Q: The target is large ribosomal subunit protein uL23, with this sequence: MGMNQQRLTQVILAPIVSEKSNVLAEKRNQMTFKVLANATKPEIKAAVELLFGVQVASVTTVTTKGKTKRFGRTLGRRSDVKKAYVSLAAGQELDLEAAAAAADKE

The starting design is a 93-residue minibinder: PPSLDVVNESFLRQFFRVVRDYLEKSDELTIDEIVAPVEEEDQREIARAVLEFLRRDREYALFWIVMIRRLMKKGLHDLATEEFRRFYRAVLQ

Predicted structure:
Amino acid sequence: MGMNQQRLTQVILAPIVSEKSNVLAEKRNQMTFKVLANATKPEIKAAVELLFGVQVASVTTVTTKGKTKRFGRTLGRRSDVKKAYVSLAAGQELDLEAAAAAADKE
Amino acid sequence: PPSLDVVNESFLRQFFRVVRDYLEKSDELTIDEIVAPVEEEDQREIARAVLEFLRRDREYALFWIVMIRRLMKKGLHDLATEEFRRFYRAVLQ
């Protein structure tokens, strides 16, 4: 639990927003993120809890191997992509619009 | 391009107000009108670019904005400005 807060902000690379990920968010209270290839499930859990103030019930990760791509006439391989499926604890909810619009005290 | 040196704690507090105004008033005001109260030119250009991006890719932009705001609420101001700069570099892509 003594994880570096700077590391934790770097673990989450980007949200994954698609029709499938939006359905999972609404039906299963689950968020989907692109994460560092070397990110661990405990790091991802801590990062989401820090960044969004929610309790995380579980983290599932999937690494997609990099696709072969052309370098002229030579085949090469892109970096692997790691995705995290983050389930929020029961009773947890994240409304990005409401959170962004909320007035601060003062 | 505007200098990212102007991204500081004071700017972020201004920026969150600009975002709230956009979410509440975009039916009534243009982005240029919403950012006009930001007096510093580089800060205004940054805010404008982010609002243009928020208009195009709402959920992705809100994810970053909420994260940065939460870091500010926790008193992690250096991390918040760092994350804003990373976000803004992505906005320019």

Where do the two meet?

A: The binder's fourth helix lies across a largely nonpolar patch that includes the target's Pro15, Leu51, Phe52 and Leu96. It also reaches the target's alanine-rich C-terminal stretch, which carries the acidic Glu97 and Asp104. The binder's first helix touches that stretch too, while its fifth rests against the target's Gln5, Gln6 and Thr9. All structures and outcomes here are computed predictions, and none comes from an experiment.

Q: Call the best design at any point the parent sequence. A90K changes the binder's Ala90, in helix 5, which has no steady contact with the target. Would this variant improve on the parent?

A: No, it is predicted to be a lateral change, so the parent stays. Lys90 finds no lasting partner either, which may be why the added length and charge make little difference.

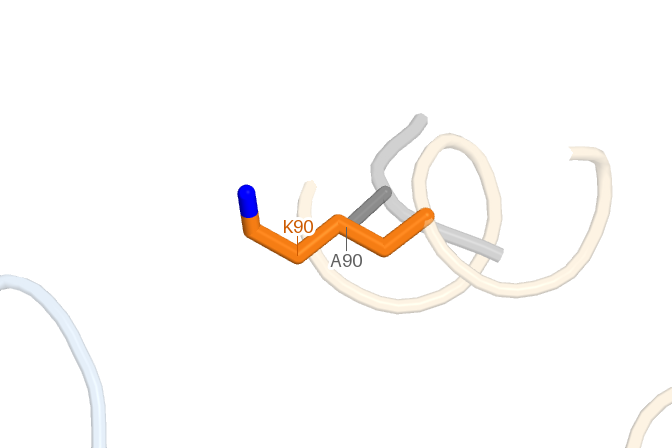
A90K, with the old side chain in gray and the new in orange; target residues, blue in these close-ups, are too distant to appear here. Each close-up shows one of several predicted models, with close polar atoms joined by dashes; the discussion ignores those that don't recur across predictions.

Q: The binder's Lys73, in helix 4, forms a salt bridge with the target's Asp104. How would you summarize the effect of K73R?

A: Predicted binding is essentially unaltered, and the mutation is not kept. Arg73 retains the positive charge but only grazes Asp104, suggesting that this particular salt bridge contributes little.

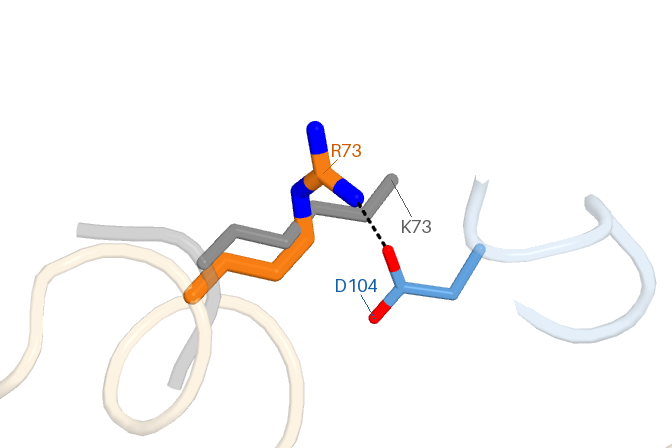
K73R beside the target's Asp104.

Q: Consider R20V, in helix 1, where the binder's Arg20 rests against the target's Ala101 and Ala103. Does it raise, lower or preserve binding?

A: It is expected to preserve it, and the parent is unchanged. Val20 still meets Ala101, though not Ala103, so arginine's long reach seems dispensable.

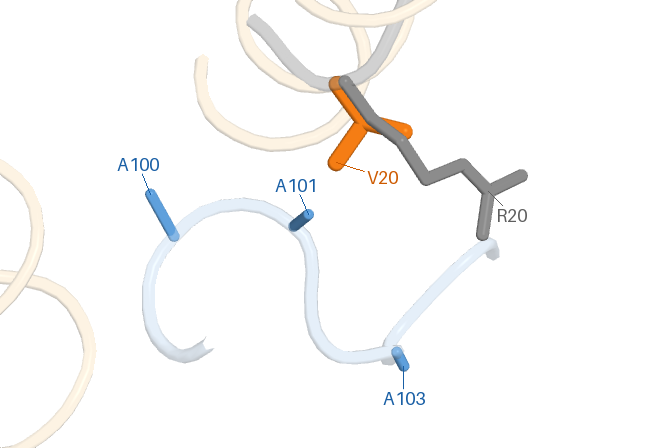
R20V with the target's Ala100, Ala101 and Ala103.

Q: R20D reverses the charge of that same arginine beside the target's alanines. Is this variant predicted to be the better binder?

A: No, it is predicted to be comparable, so Arg20 stays. Asp20 just brushes the target's Ala100 and Ala101. Elsewhere, the binder's Glu59 leaves the target's Val17, and the binder's Arg69 loses its hydrogen bond to the target's Ala99 backbone. The interface apparently absorbs these losses.

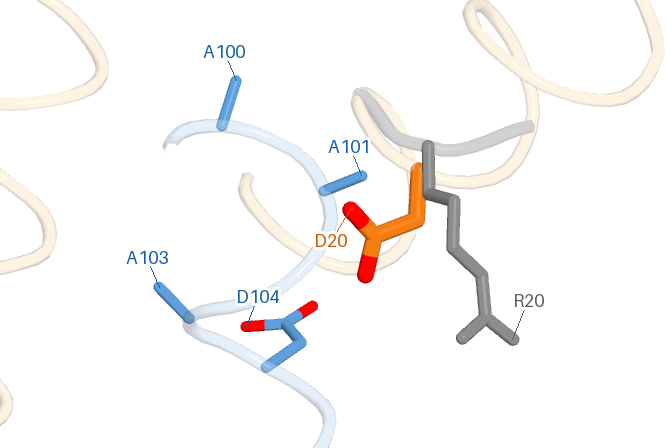
R20D near the target's Ala100, Ala101, Ala103 and Asp104.

Q: The binder's Leu71, in helix 4, sits against the target's Thr9 and Leu51. Is binding lost with L71V?

A: No, computed binding is preserved, though the mutation is not adopted. The shorter valine hardly reaches either residue, so snug packing here does not appear essential.

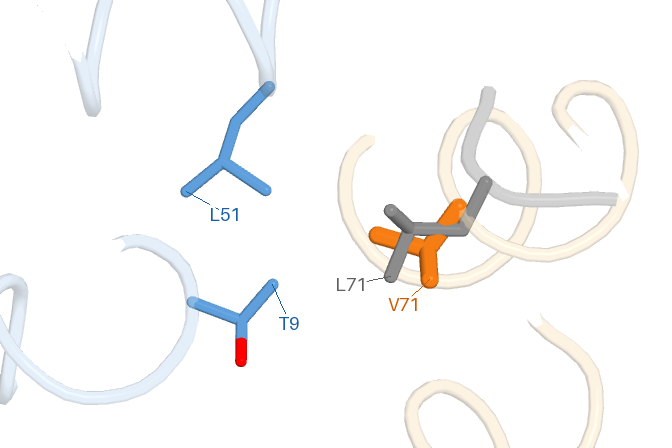
L71V with the target's Thr9 and Leu51.

Q: The binder's Glu82, in helix 5, makes no persistent contact with the target. True or false: E82L makes a weaker binder.

A: False; predicted binding barely shifts, and the parent stands. Leu82 also fails to engage the target, and a nonpolar side chain presumably offers little without a surface to cover.

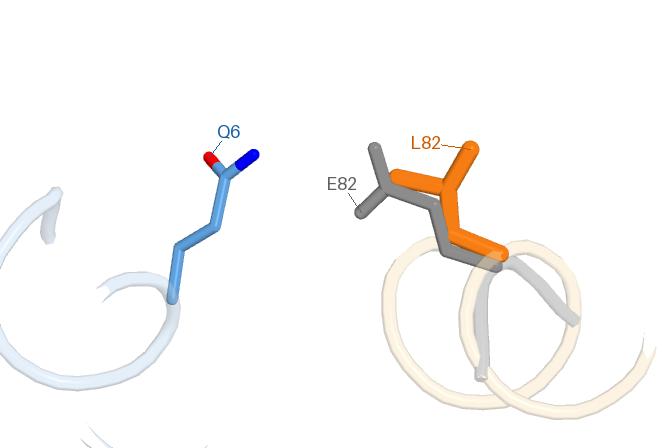
E82L and the target's Gln6.

Q: R69F and L71E come together in helix 4. The binder's Arg69 hydrogen-bonds to the target's backbone at Ala99 and Ala102, leans on Ala102 and forms a salt bridge with Asp104. The binder's Leu71 touches the target's Thr9 and Leu51. Would switching to this variant be an improvement?

A: No, it is a large predicted setback, and both mutations are dropped. The binder can no longer be placed reliably on the target, so the new contacts are unknown. Phenylalanine cannot supply arginine's polar bonds, and glutamate would put a charge beside the nonpolar Leu51. Either or both could be responsible.

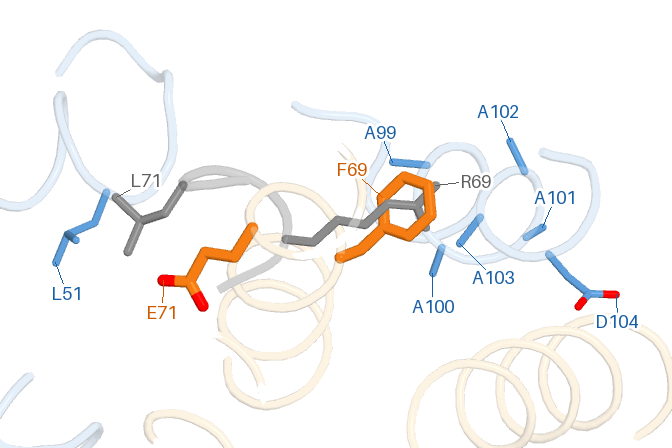
R69F and L71E with the target's Leu51 and its stretch from Ala99 to Asp104.

Q: The binder's Tyr60, in helix 4, lies against the target's Ala14 and Pro15. What is the consequence of Y60F for binding?

A: Modelled binding is about the same, so tyrosine remains. Phe60 keeps the contact with Pro15 but not Ala14, which suggests that the hydroxyl group is not needed.

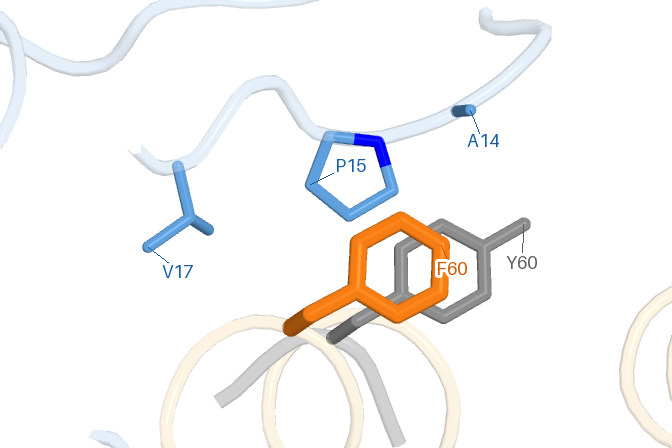
Y60F with the target's Ala14, Pro15 and Val17.

Q: Take R20I, again replacing the binder's arginine that touches the target's Ala101 and Ala103. Does binding rise, fall or hold?

A: It is predicted to hold, leaving the parent as it is. Like valine, Ile20 contacts only Ala101. With positive, negative and nonpolar side chains all faring alike, this position looks permissive.

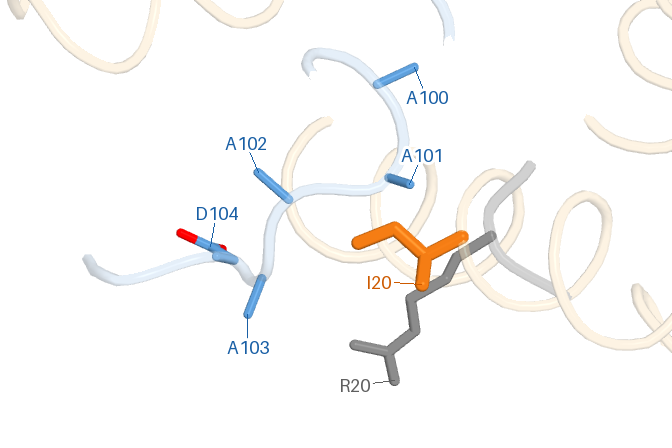
R20I alongside the target's Ala100 through Asp104.

Q: Y60W puts a larger ring where the binder's Tyr60 meets the target's Ala14 and Pro15. Is this variant expected to bind better?

A: No, it is expected to be comparable and is not carried forward. Trp60 touches the same residues. This stretch of target strand seems to accept any of these aromatic rings without rewarding extra size.

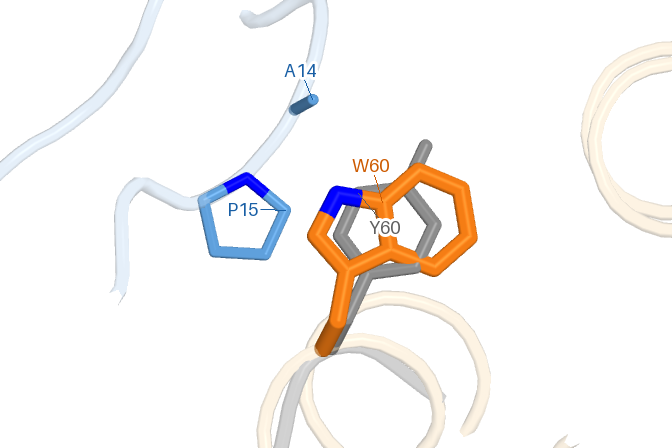
Y60W with the target's Ala14 and Pro15.

Q: The binder's Phe63, in helix 4, nestles against the target's Pro15, Phe33 and Phe52. Is binding lost with F63L?

A: No, predicted binding is gained, and this variant becomes the parent sequence. Leu63 keeps Pro15 and Phe52 and trades Phe33 for the target's Leu96. Its neighbors also gain: the binder's Tyr60 reaches the target's Val17, and the binder's Trp64 meets the target's Ala14 and Pro15. A smaller side chain that is still hydrophobic may let the helix settle more comfortably into the patch.

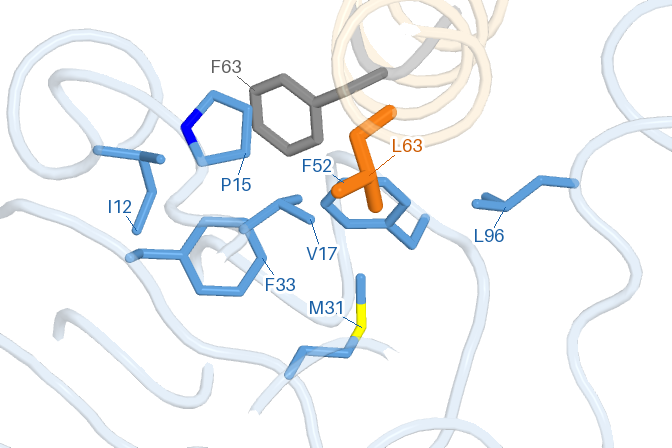
F63L among the target's Ile12, Pro15, Val17, Met31, Phe33, Phe52 and Leu96.

Q: L63P replaces that new leucine, which contacts the target's Pro15, Phe52 and Leu96. True or false: it weakens binding.

A: True, the variant is predicted to be far weaker, and Leu63 stays. No dependable bound arrangement emerges. Proline lacks the backbone amide hydrogen that a helix relies on, so it probably distorts helix 4 as well as removing leucine's packing.

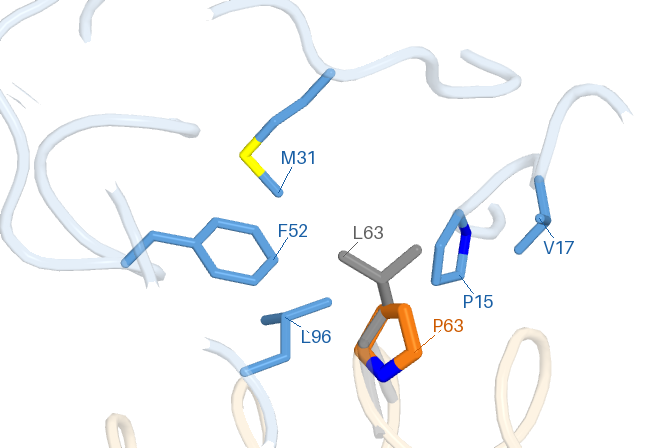
L63P with the target's Pro15, Val17, Met31, Phe52 and Leu96.

Q: The binder's Arg70, in helix 4, hydrogen-bonds to the target's Leu50 backbone and lies along its Leu51, Phe52 and Gly53. Would swapping the parent for the R70Q variant help?

A: No, the prediction is a sideways move, so the parent keeps Arg70. Gln70 still touches Leu51 and Phe52 but gives up Gly53 and the hydrogen bond, implying that neither is critical.

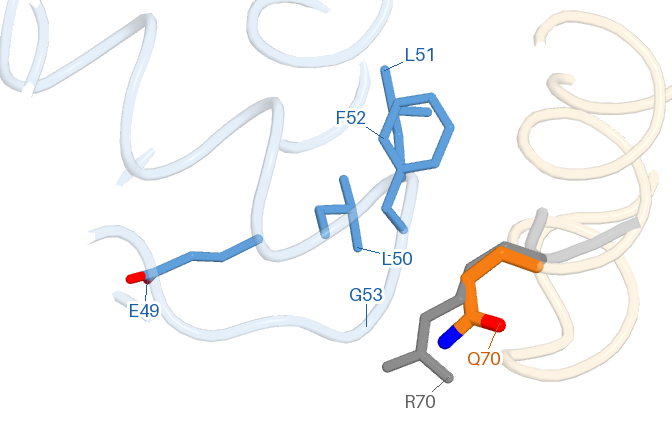
R70Q beside the target's Glu49 through Gly53.

Q: Another helix 4 variant combines R58H with L63F. The binder's Arg58 forms a salt bridge with the target's Glu97, and its Leu63 sits among the target's Pro15, Phe52 and Leu96. What does the pair do to binding?

A: Predicted binding is reduced, and neither mutation is kept. His58 makes a hydrogen bond to Glu97 in place of the salt bridge. Phe63 keeps leucine's partners and adds the target's Val17, Met31 and Phe33. However, the binder's Tyr60 loses Val17, and its Arg86 loses both packing and a backbone hydrogen bond with the target's Leu13. Undoing the favorable F63L probably contributes, despite the ring's wider contacts; the share due to R58H is unclear.

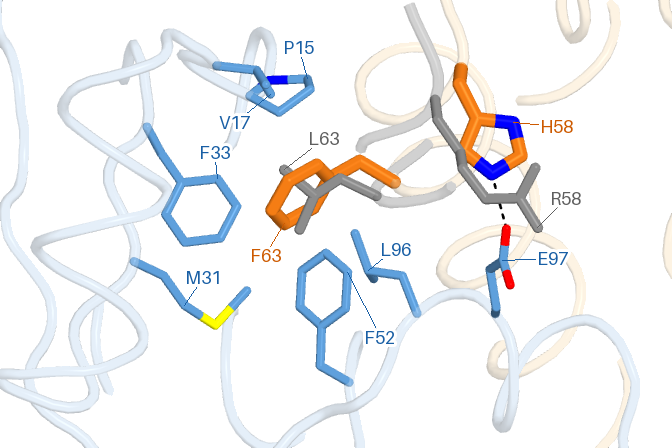
R58H and L63F with target residues including Pro15, Phe33, Phe52, Leu96 and Glu97.

Q: Consider L62Y, in helix 4, where the binder's Leu62 presses against the target's Leu96 and Glu97. Does it raise, lower or preserve binding?

A: It lowers computed binding, so leucine is retained. Tyr62 keeps those contacts and adds the target's Ala100, which the binder's Ile65 now touches too. Yet the binder's Val66 parts from the target's Leu96, and the binder's Arg20 from the target's Ala101. The bulky ring may shift the target's C-terminal helix out of a better fit.

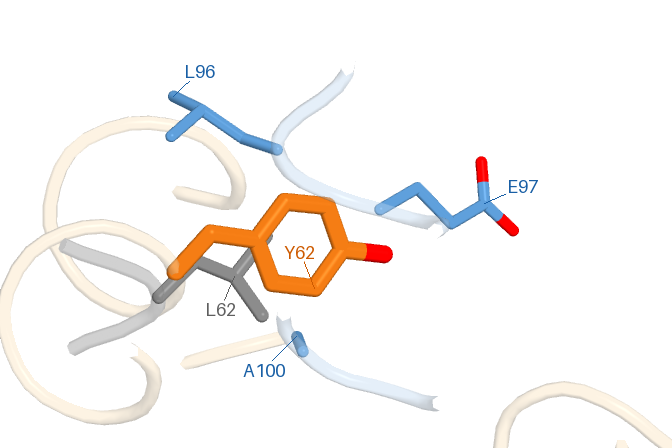
L62Y with the target's Leu96, Glu97 and Ala100.

Q: R70Q returns alongside T81V. The binder's Arg70 contacts the target from Leu50 to Gly53, while the binder's Thr81, in helix 5, has no stable target partner. Is this variant predicted to be the better binder?

A: Yes, it is predicted to be better, and both mutations enter the parent sequence. Gln70 rests on the target's Leu51 alone, and Val81 makes no steady contact, so the contacts do not explain the gain. Since R70Q by itself is neutral, T81V seems to matter, alone or in combination, perhaps through the binder's own packing.

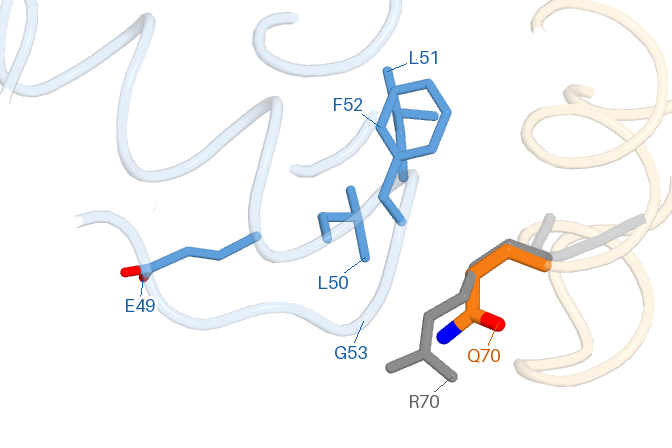
The R70Q mutation of this pair, with the target's Glu49 through Gly53.

Q: R69K keeps the charge of the binder's Arg69, which bonds to the target's backbone at Ala99 and Ala102, lies against Ala102 and pairs with Asp104. Is binding lost?

A: Yes, predicted binding declines, and Arg69 stays. Lys69 hydrogen-bonds to the target's backbone at Ala99, Ala100 and Ala102, but the salt bridge and the packing against Ala102 disappear. The binder's Arg86 also loses its hold on the target's Leu13. Arginine's broad guanidinium group can probably engage backbone and carboxylate together in a way that lysine's amine cannot.

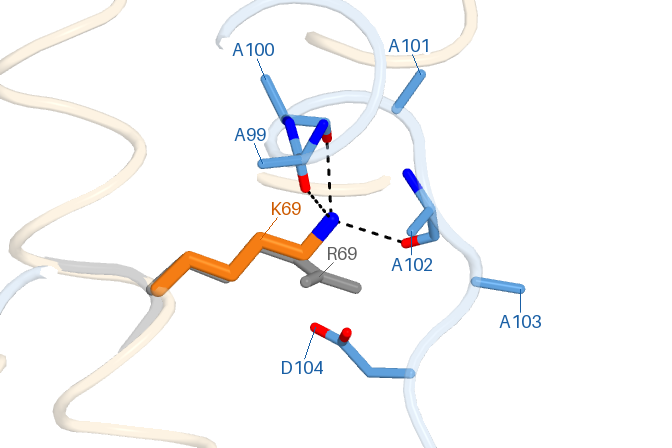
R69K with the target's Ala99 through Asp104.

Q: A90H revisits the binder's Ala90, in helix 5, still without a steady target contact. True or false: this mutation makes a weaker binder.

A: False, it is predicted to bind more strongly, and the variant becomes the parent. His90 only skims the target's Ala14. Along the same helix, though, Leu79 gains contact with the target's Gln5, and Arg86 gains a hydrogen bond to the target's Thr9 backbone. The benefit may come indirectly from how helix 5 sits. Added size alone seems an unlikely cause, given the neutral result for lysine in an earlier parent.

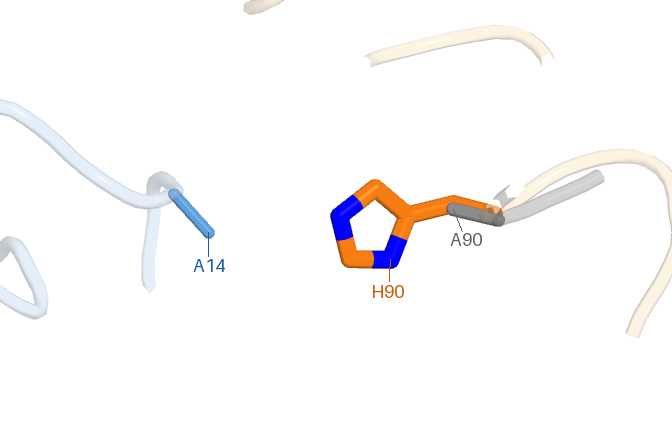
A90H near the target's Ala14.

Q: Which design is the best overall?

A: The one carrying F63L, R70Q, T81V and A90H. It is predicted to bind far better than the starting design, with a confidently modelled interface. Its sequence is: PPSLDVVNESFLRQFFRVVRDYLEKSDELTIDEIVAPVEEEDQREIARAVLEFLRRDREYALLWIVMIRQLMKKGLHDLAVEEFRRFYRHVLQ

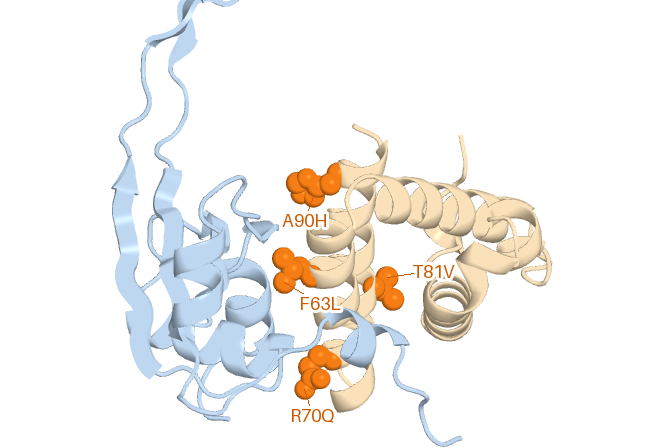
The whole final complex, with the target in pale blue, the binder in pale orange and the side chains that differ from the start as orange spheres.

Q: What does this target want from a binder?

A: The predictions favor an intact helix that lays moderately sized hydrophobic side chains over the target's Pro15, Leu51, Phe52 and Leu96. The binder's Leu62, Leu63, Val66 and Met67 form that core, with leucine preferred to tyrosine at 62 and to phenylalanine at 63. Beside them, aromatic rings at binder positions 60 and 64 cover the target around Pro15. Arginine is favored over lysine at binder position 69, where it holds both the target's C-terminal backbone and Asp104.

On the binder's helix 5, Leu79 and Arg86 engage the target's N-terminal helix, and the predictions favor histidine at 90, along with valine at 81 when paired with glutamine at 70. Binder positions 20, 73 and 82 tolerate the replacements tried, as does 71 with valine, without predicted gain.

The predictions argue against proline within the central binding helix, bulky rings at 62 or 63, and the combination of phenylalanine at 69 with glutamate at 71. In the core, they favor a side chain that lets its neighbors fit over one that simply touches more of the target.